Student: Which surface does this minibinder cover on its target, a phosphoribosyltransferase domain-containing protein from Bacillariophyta? Here are the sequences.

Target: MTDTAVIHDDPSGTNNDDDAVTEHGDSGISHLPKKEAPDGKIYFSYSEIHATITSLVPQLEAFQPTLMIAIGGGGFIPARILRTQLKVPIVAVSLELYDDNTNSIRETGVQCLQWFDVSEKPGSFAQNGNVLIVDEVDDSRTTLQFCVEQVLQRCSPKRIAVAVVHNKLKVKKGVLPSHVEYFAGADVPDKWNCYPWDAAAYGRDIETHEALSRECSGLPK

Starting binder: RPKSPEERERVEAIQIALNYLRDGLVRKRNARRNGTEVKQFAELNPFSDEEIEALIEIVEALLAAQ

The predicted pose of the binder on its target:
């Protein structure tokens, strides 16, 4: 069904289809609009994630990072993909989002479970350096805000930036200071994102997850 | 007084739009600072660096007032 809309074009017309999206300059399935699976969630493949975060590499090279901070766990694989091209070391941090309702006030907080040694390599590359925080998704922005605050409290960076695979288009409870640079591979609707490294958490093997992600890839209803 | 469902929906929509605009302004500033290109947010291309900075401040003040 390649419509006539597929133009190749020149005169117009008929070389593209159809659903028309990322025809220019990119033919990867990772750039097609996603749709919900029958369970209401959106499944992303490893190849889609790889393409999406890799699309940031020209911008991230220009930022000239000296250290990547991967927010575990979802930041690990995106940072690993970026490392091949940026050639910059990765340190890991562990942050936990929790709900404090011990006094009937429902507040969400973040706490640091693991941080890196700033006094030795590679953590010392944060000092007077360009620090790049990497995570898979910017949901409410609270974990990213906390991580930025921890970098500023524990380190003395020259510049600081955040890179995420996906930015959800939703109300943000967290705030990033305006001097923090921000890179998002894609802006996506506020839906439940299922990433391939989490497949076991919702009872799926990786082969089934990847099949679902292909079904979510912009196909007509 | 508690906001009606319609009022909450409008406040949320405004916040989403303001956050998206702020993010676009920041991304455009990043690109200019680093000598790179962002294909999104082309409508911001006519604004000078100073205008981008001023717009970020204005949008942040609006977000804080929500």

Tutor: Its first helix lies across target loops bearing Arg141, Leu169 to Lys172 and Leu176 to Val180, and reaches strand residues Arg159, Glu181, Tyr182 and Asp187. The patch mixes both charges with nonpolar side chains and exposed backbone. Every structure and outcome here is a prediction, with no binding measurements behind it.

Student: With the starting binder as the incumbent, what do Asn19Met, Val26Thr, Arg27His and Arg29Ala do?

Tutor: That candidate ranks far lower, and the model cannot place it reliably. In the incumbent, binder Arg27 forms a salt bridge with target Asp187 and rests against Tyr182, while binder Arg29 hydrogen-bonds to the target's Ser178 backbone. Histidine is shorter and mostly neutral, and alanine's side chain cannot hydrogen-bond, so either loss could matter.

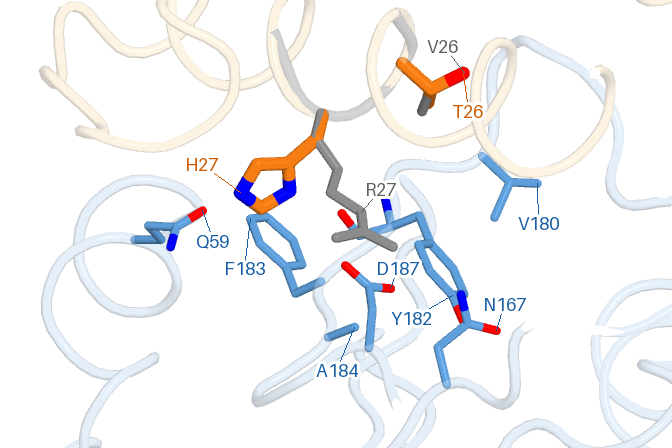
Arg27His and Val26Thr are overlaid on the earlier pose near target Val180, Tyr182 and Asp187, with old side chains gray, new ones orange and target residues blue. Here and below, any dashes link polar atoms that lie close in one sampled model; the text goes by what most predictions agree on, which may be fewer bonds.

Student: How about Asp23Tyr, Val26Ala, Arg27Leu and Arg29Lys?

Tutor: By the score they are far inferior, with no dependable pose. The binder loses the charges behind two salt bridges, from Asp23 to target Arg141 and from Arg27 to target Asp187. That is a plausible cause, though no change is isolated.

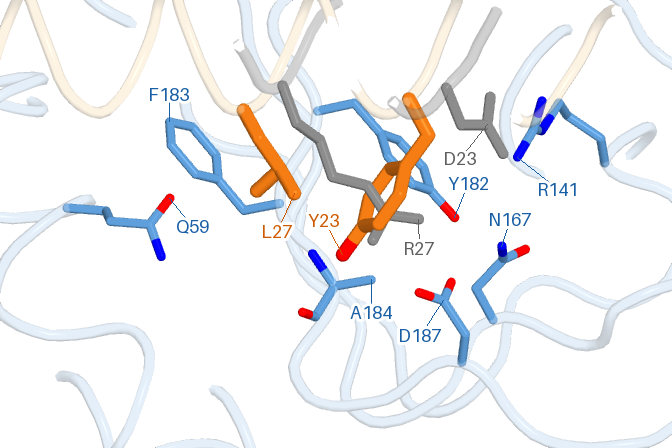
Asp23Tyr and Arg27Leu are overlaid on the earlier pose beside target Arg141, Tyr182 and Asp187.

Student: And Ile16Ser, Asn19Thr, Arg29Tyr and Glu60Asp?

Tutor: The model finds this candidate much less likely to bind, and the pose shifts. Binder Ile16 sits against target Lys170 and Val171, which the small, polar serine only grazes. Binder Thr19 still meets target Lys172, but Tyr29 loses the bond to the Ser178 backbone. Both losses may loosen the helix.

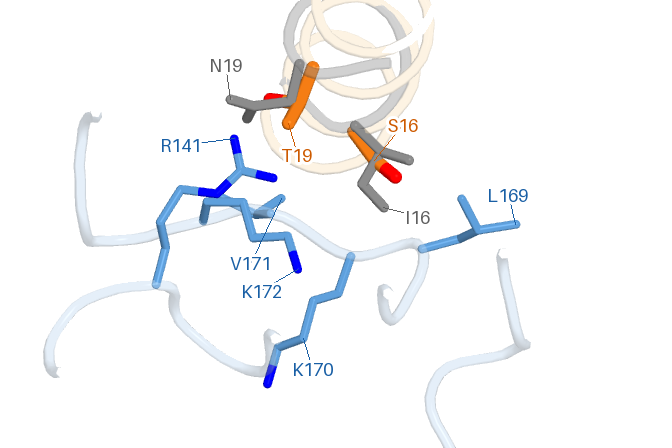
Ile16Ser and Asn19Thr are shown with target Lys170, Val171 and Lys172.

Student: What comes of Glu12Asp, Val26Ile, Glu57Ala and Glu60Asp?

Tutor: This candidate ranks higher and becomes the incumbent. Binder Asp12 keeps the contact with target Val171, and the larger Ile26 brushes target Ser178 as well as Val180 and Tyr182. In the second helix, positions 57 and 60 have little or no target contact. Binder Gln15 gains a hydrogen bond to the target's Lys172 backbone, and binder Arg22 no longer crowds the like charge of target Arg141. These shifts may help, but no single change earns the credit.

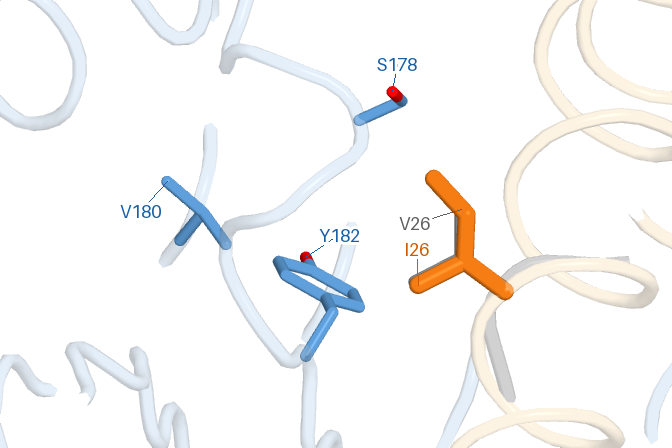
Val26Ile is shown with target Ser178, Val180 and Tyr182.

Student: What does Arg27Tyr do alone?

Tutor: Binding is predicted to be far weaker, and the placement becomes uncertain. A ring might lie against target Tyr182, but it cannot replace the salt bridge to Asp187. I infer that this position needs arginine's reach and positive charge, which also fits the histidine and leucine candidates.

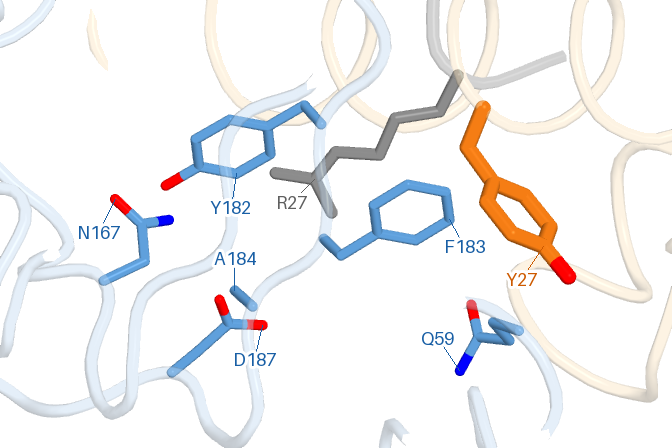
Arg27Tyr is shown near target Tyr182 and Asp187.

Student: And Asn30Ser alone?

Tutor: It is superior by the score, so it is carried into the incumbent. Asparagine lies against target Glu181; serine keeps that contact and adds a hydrogen bond. Its short hydroxyl side chain seems well placed to donate to the carboxylate. Binder Tyr20 also gains contact with target Asp187, while binder Gln15 loses its backbone bond and most of its contact with target Val171.

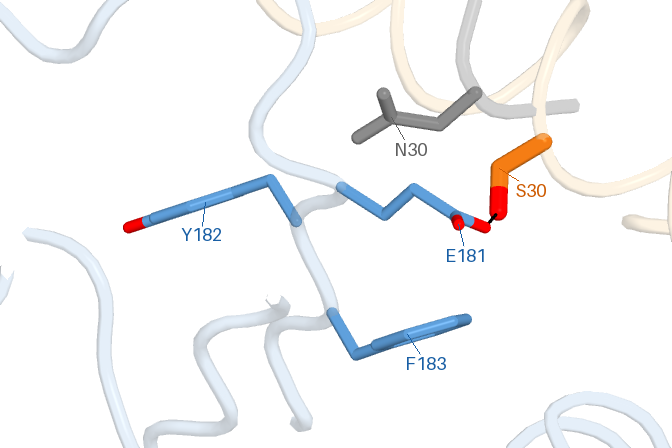
Asn30Ser is shown with target Glu181, Tyr182 and Phe183.

Student: How do Ile16Val, Ile26Tyr, Arg27Ala and Arg33Met fare?

Tutor: They rank far lower, without a trustworthy pose. Binder Arg27 and Arg33 can no longer pair with target Asp187 and Glu181, respectively. Tyrosine may also be too bulky where isoleucine skims the target around Val180, but these effects cannot be separated.

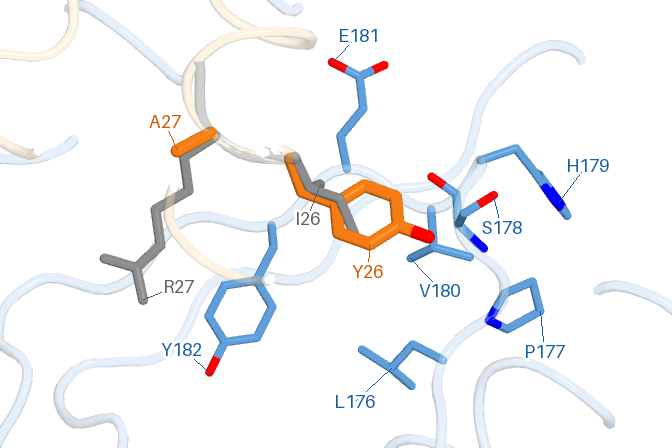
Arg27Ala and Ile26Tyr are overlaid on the earlier pose near target Ser178, Val180 and Tyr182.

Student: What about Gln15Arg, Asp23Tyr, Lys39Ile and Phe41Arg?

Tutor: The set is computed to be strongly unfavorable. In a shifted pose, binder Tyr23 lies against target Arg141, Leu176 and Tyr182 and bonds to the Leu176 backbone. Binder Arg15 meets target Val171, and Ile39, in the binder's loop, reaches target Pro58. These gains apparently fail to offset losses that include the salt bridge to Arg141.

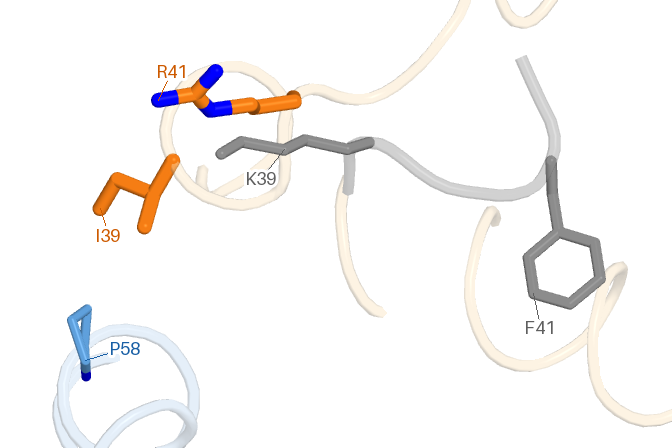
Lys39Ile and Phe41Arg are shown with target Pro58, with the old binder overlaid on the new pose.

Student: Suppose the changes are Arg22His, Arg29Asn, Arg33Glu and Ile56Val?

Tutor: Binding becomes much less likely, by the model, which settles on no clear pose. Binder Arg22 and Arg29 bond to the target backbone at Leu176 and Ser178, and shorter side chains may not reach. Binder Glu33 would also face target Glu181 with a like charge instead of forming a salt bridge.

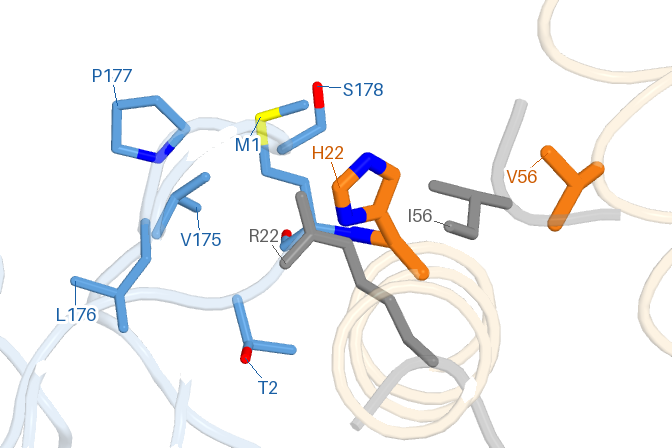
Arg22His and Ile56Val are shown with target Leu176, Pro177 and Ser178.

Student: What is the effect of just Ile16Val?

Tutor: It ranks about level, and the incumbent stays. Valine retains isoleucine's contacts with target Lys170 and Val171, though binder Tyr20 loses touch with target Asp187. A branched nonpolar side chain seems sufficient here, even one carbon smaller.

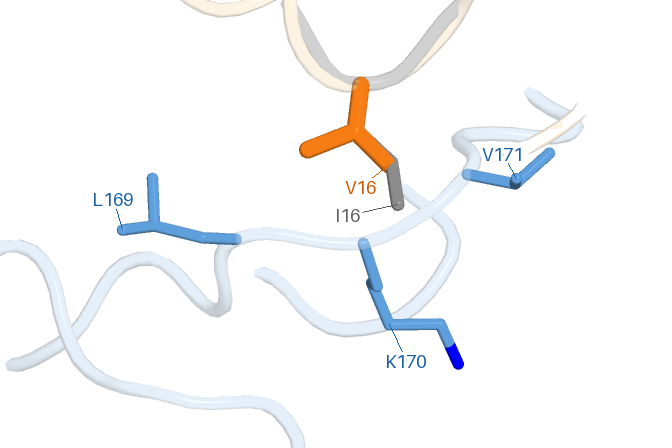
Ile16Val is shown with target Leu169, Lys170 and Val171.

Student: And Arg33Lys, Asn34Ala, Lys39Tyr and Gln40Lys?

Tutor: That candidate is far inferior by the score. Binder Lys33 keeps the charge but makes no lasting target contact, and Ala34 gives up hydrogen bonds to target Arg159 and Glu181. In the binder's loop, Tyr39 grazes target Asp26 and Ser27, and Lys40 gains a salt bridge to target Asp187. That bridge seemingly cannot make up for the network lost around Glu181.

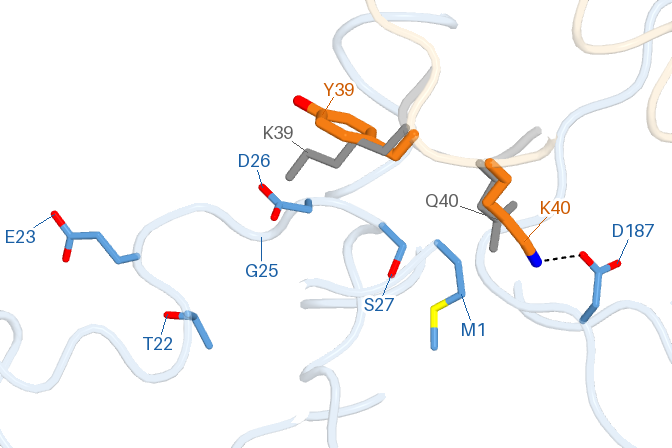
Lys39Tyr and Gln40Lys are shown with target Asp26, Ser27 and Asp187.

Student: How does a candidate with Ile26Ser, Ser30Lys, Arg33Asp and Asn34Lys compare?

Tutor: It is predicted to bind far more weakly, and its position is unresolved. Binder Ser30, Arg33 and Asn34 all bond to target Glu181, and all are replaced. Binder Asp33 could repel that glutamate, while Lys34 could repel target Arg159.

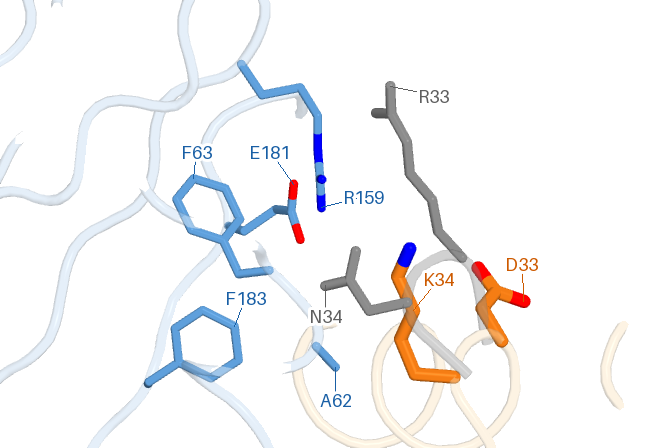
Asn34Lys and Arg33Asp are shown near target Ala62, Arg159 and Glu181.

Student: What happens with Asp12Ser, Ile16Phe, Asn34Ser and Val38Asp?

Tutor: The candidate ranks much lower and sits differently on the target. Binder Ser12 leaves target Val171, and Phe16 keeps Val171 but loses Lys170. Binder Ser34 meets target Gln59 instead of bonding to Arg159 and Glu181, and binder Ser30 loses its bond to Glu181 too. The helix appears to lose its hold at both ends.

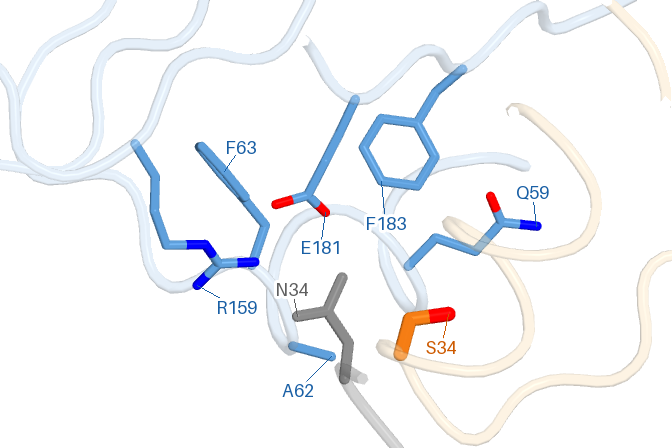
Asn34Ser is shown with target Gln59, Arg159 and Glu181.

Student: What does Ala42Pro do?

Tutor: It is computed to be roughly neutral and is not kept. Neither residue makes sustained target contact from this binder loop, which seems to tolerate proline's rigidity.

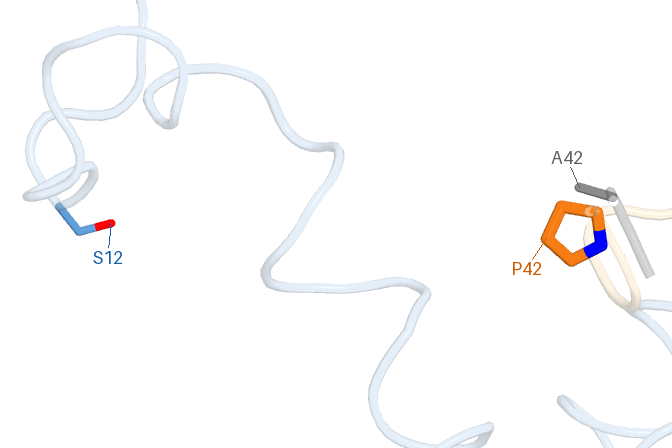
Ala42Pro is shown with target Ser12.

Student: And Asp12Glu, Gln15Asn, Arg33Ile and Ile56Val?

Tutor: Together they rank lower, though not drastically. Binder Glu12 still touches target Val171, and Asn15 lies against it too while bonding to the Lys172 backbone. Binder Ile33 only brushes target Arg159. That removes a pairing of like charges, but also the salt bridge to Glu181, which may be worth more.

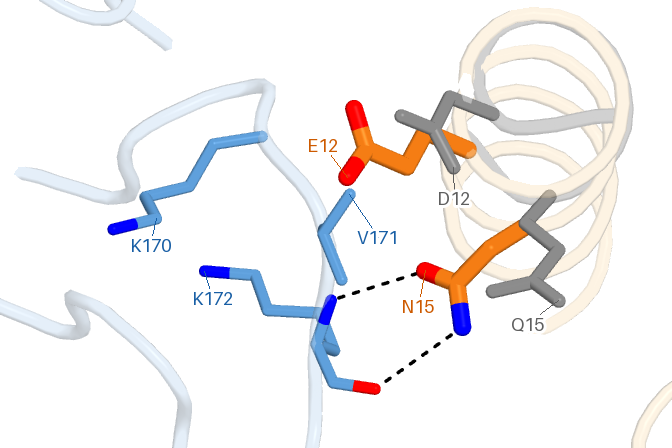
Gln15Asn and Asp12Glu are shown with target Lys170, Val171 and Lys172.

Student: What about Ser30Glu by itself?

Tutor: The model judges it far less likely to bind. A hydrogen bond to target Glu181 gives way to a negative charge beside it, and binder Asn34 loses its own bond to Glu181. Repulsion and added bulk probably disturb this cluster, even though binder Gln15 regains its backbone bond.

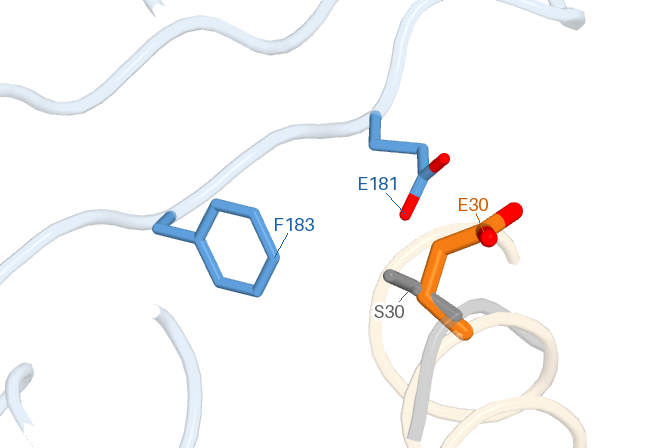
Ser30Glu is shown with target Glu181 and Phe183.

Student: How do Tyr20Phe, Asp23Leu, Arg33Met and Phe41Met turn out?

Tutor: They are computed to be highly unfavorable, with no convincing pose. Binder position 20 keeps a ring but loses its hydroxyl, where tyrosine meets target Leu169 and Asp187. The likelier trouble is that nonpolar Leu23 and Met33 cannot form salt bridges with target Arg141 and Glu181.

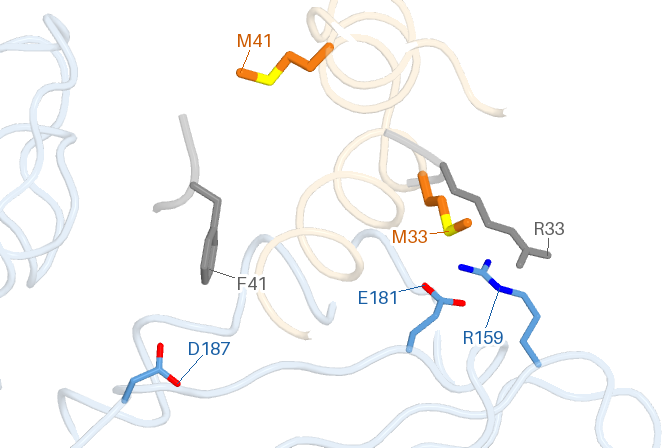
Arg33Met and Phe41Met are overlaid on the earlier pose near target Arg159, Glu181 and Asp187.

Student: And Gln15Met, Ile16Gln, Asp23Tyr and Gln40Leu?

Tutor: This candidate is far inferior by the score and cannot be placed with confidence. Binder Gln16 brings a polar group to where isoleucine covers target Lys170 and Val171, and Tyr23 again removes the charge opposite target Arg141. Either could contribute.

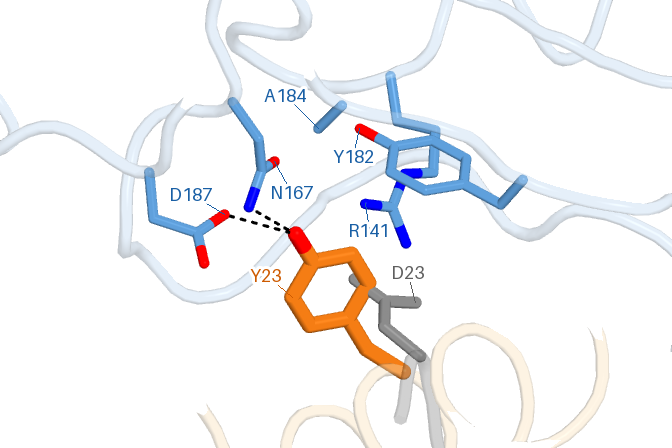
Asp23Tyr is shown near target Arg141, Tyr182 and Asp187.

Student: Which design is best overall?

Tutor: The incumbent carrying Glu12Asp, Val26Ile, Asn30Ser, Glu57Ala and Glu60Asp. It ranks far higher than the start, and its interface is predicted with confidence.

Final binder: RPKSPEERERVDAIQIALNYLRDGLIRKRSARRNGTEVKQFAELNPFSDEEIEALIAIVDALLAAQ

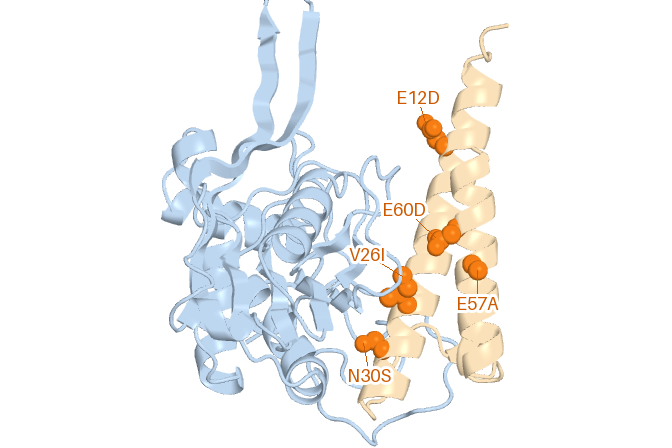
The whole final complex is shown with the target pale blue, the binder pale orange and side chains differing from the start as orange spheres.

Student: So what does this target want from a binder?

Tutor: The predictions favor one helix that matches the target's charges along its length. Single changes give the clearest evidence: arginine at binder position 27, facing target Asp187 and Tyr182; a small, neutral serine at 30, bonding to target Glu181; and isoleucine or valine at 16, against target Lys170 and Val171.

Grouped changes suggest, less firmly, keeping binder Asp23 opposite target Arg141, binder Arg33 and Asn34 around target Glu181, and binder Arg22 and Arg29 reaching the target's loop backbone. Binder Asp12 and Tyr20 add contacts with target Val171 and Leu169.

The predictions disfavor an acid next to target Glu181, uncharged replacements for the salt-bridging residues, and probably polar or bulky side chains at binder position 16. New contacts from the binder's loop do not appear to repay bonds lost along the helix.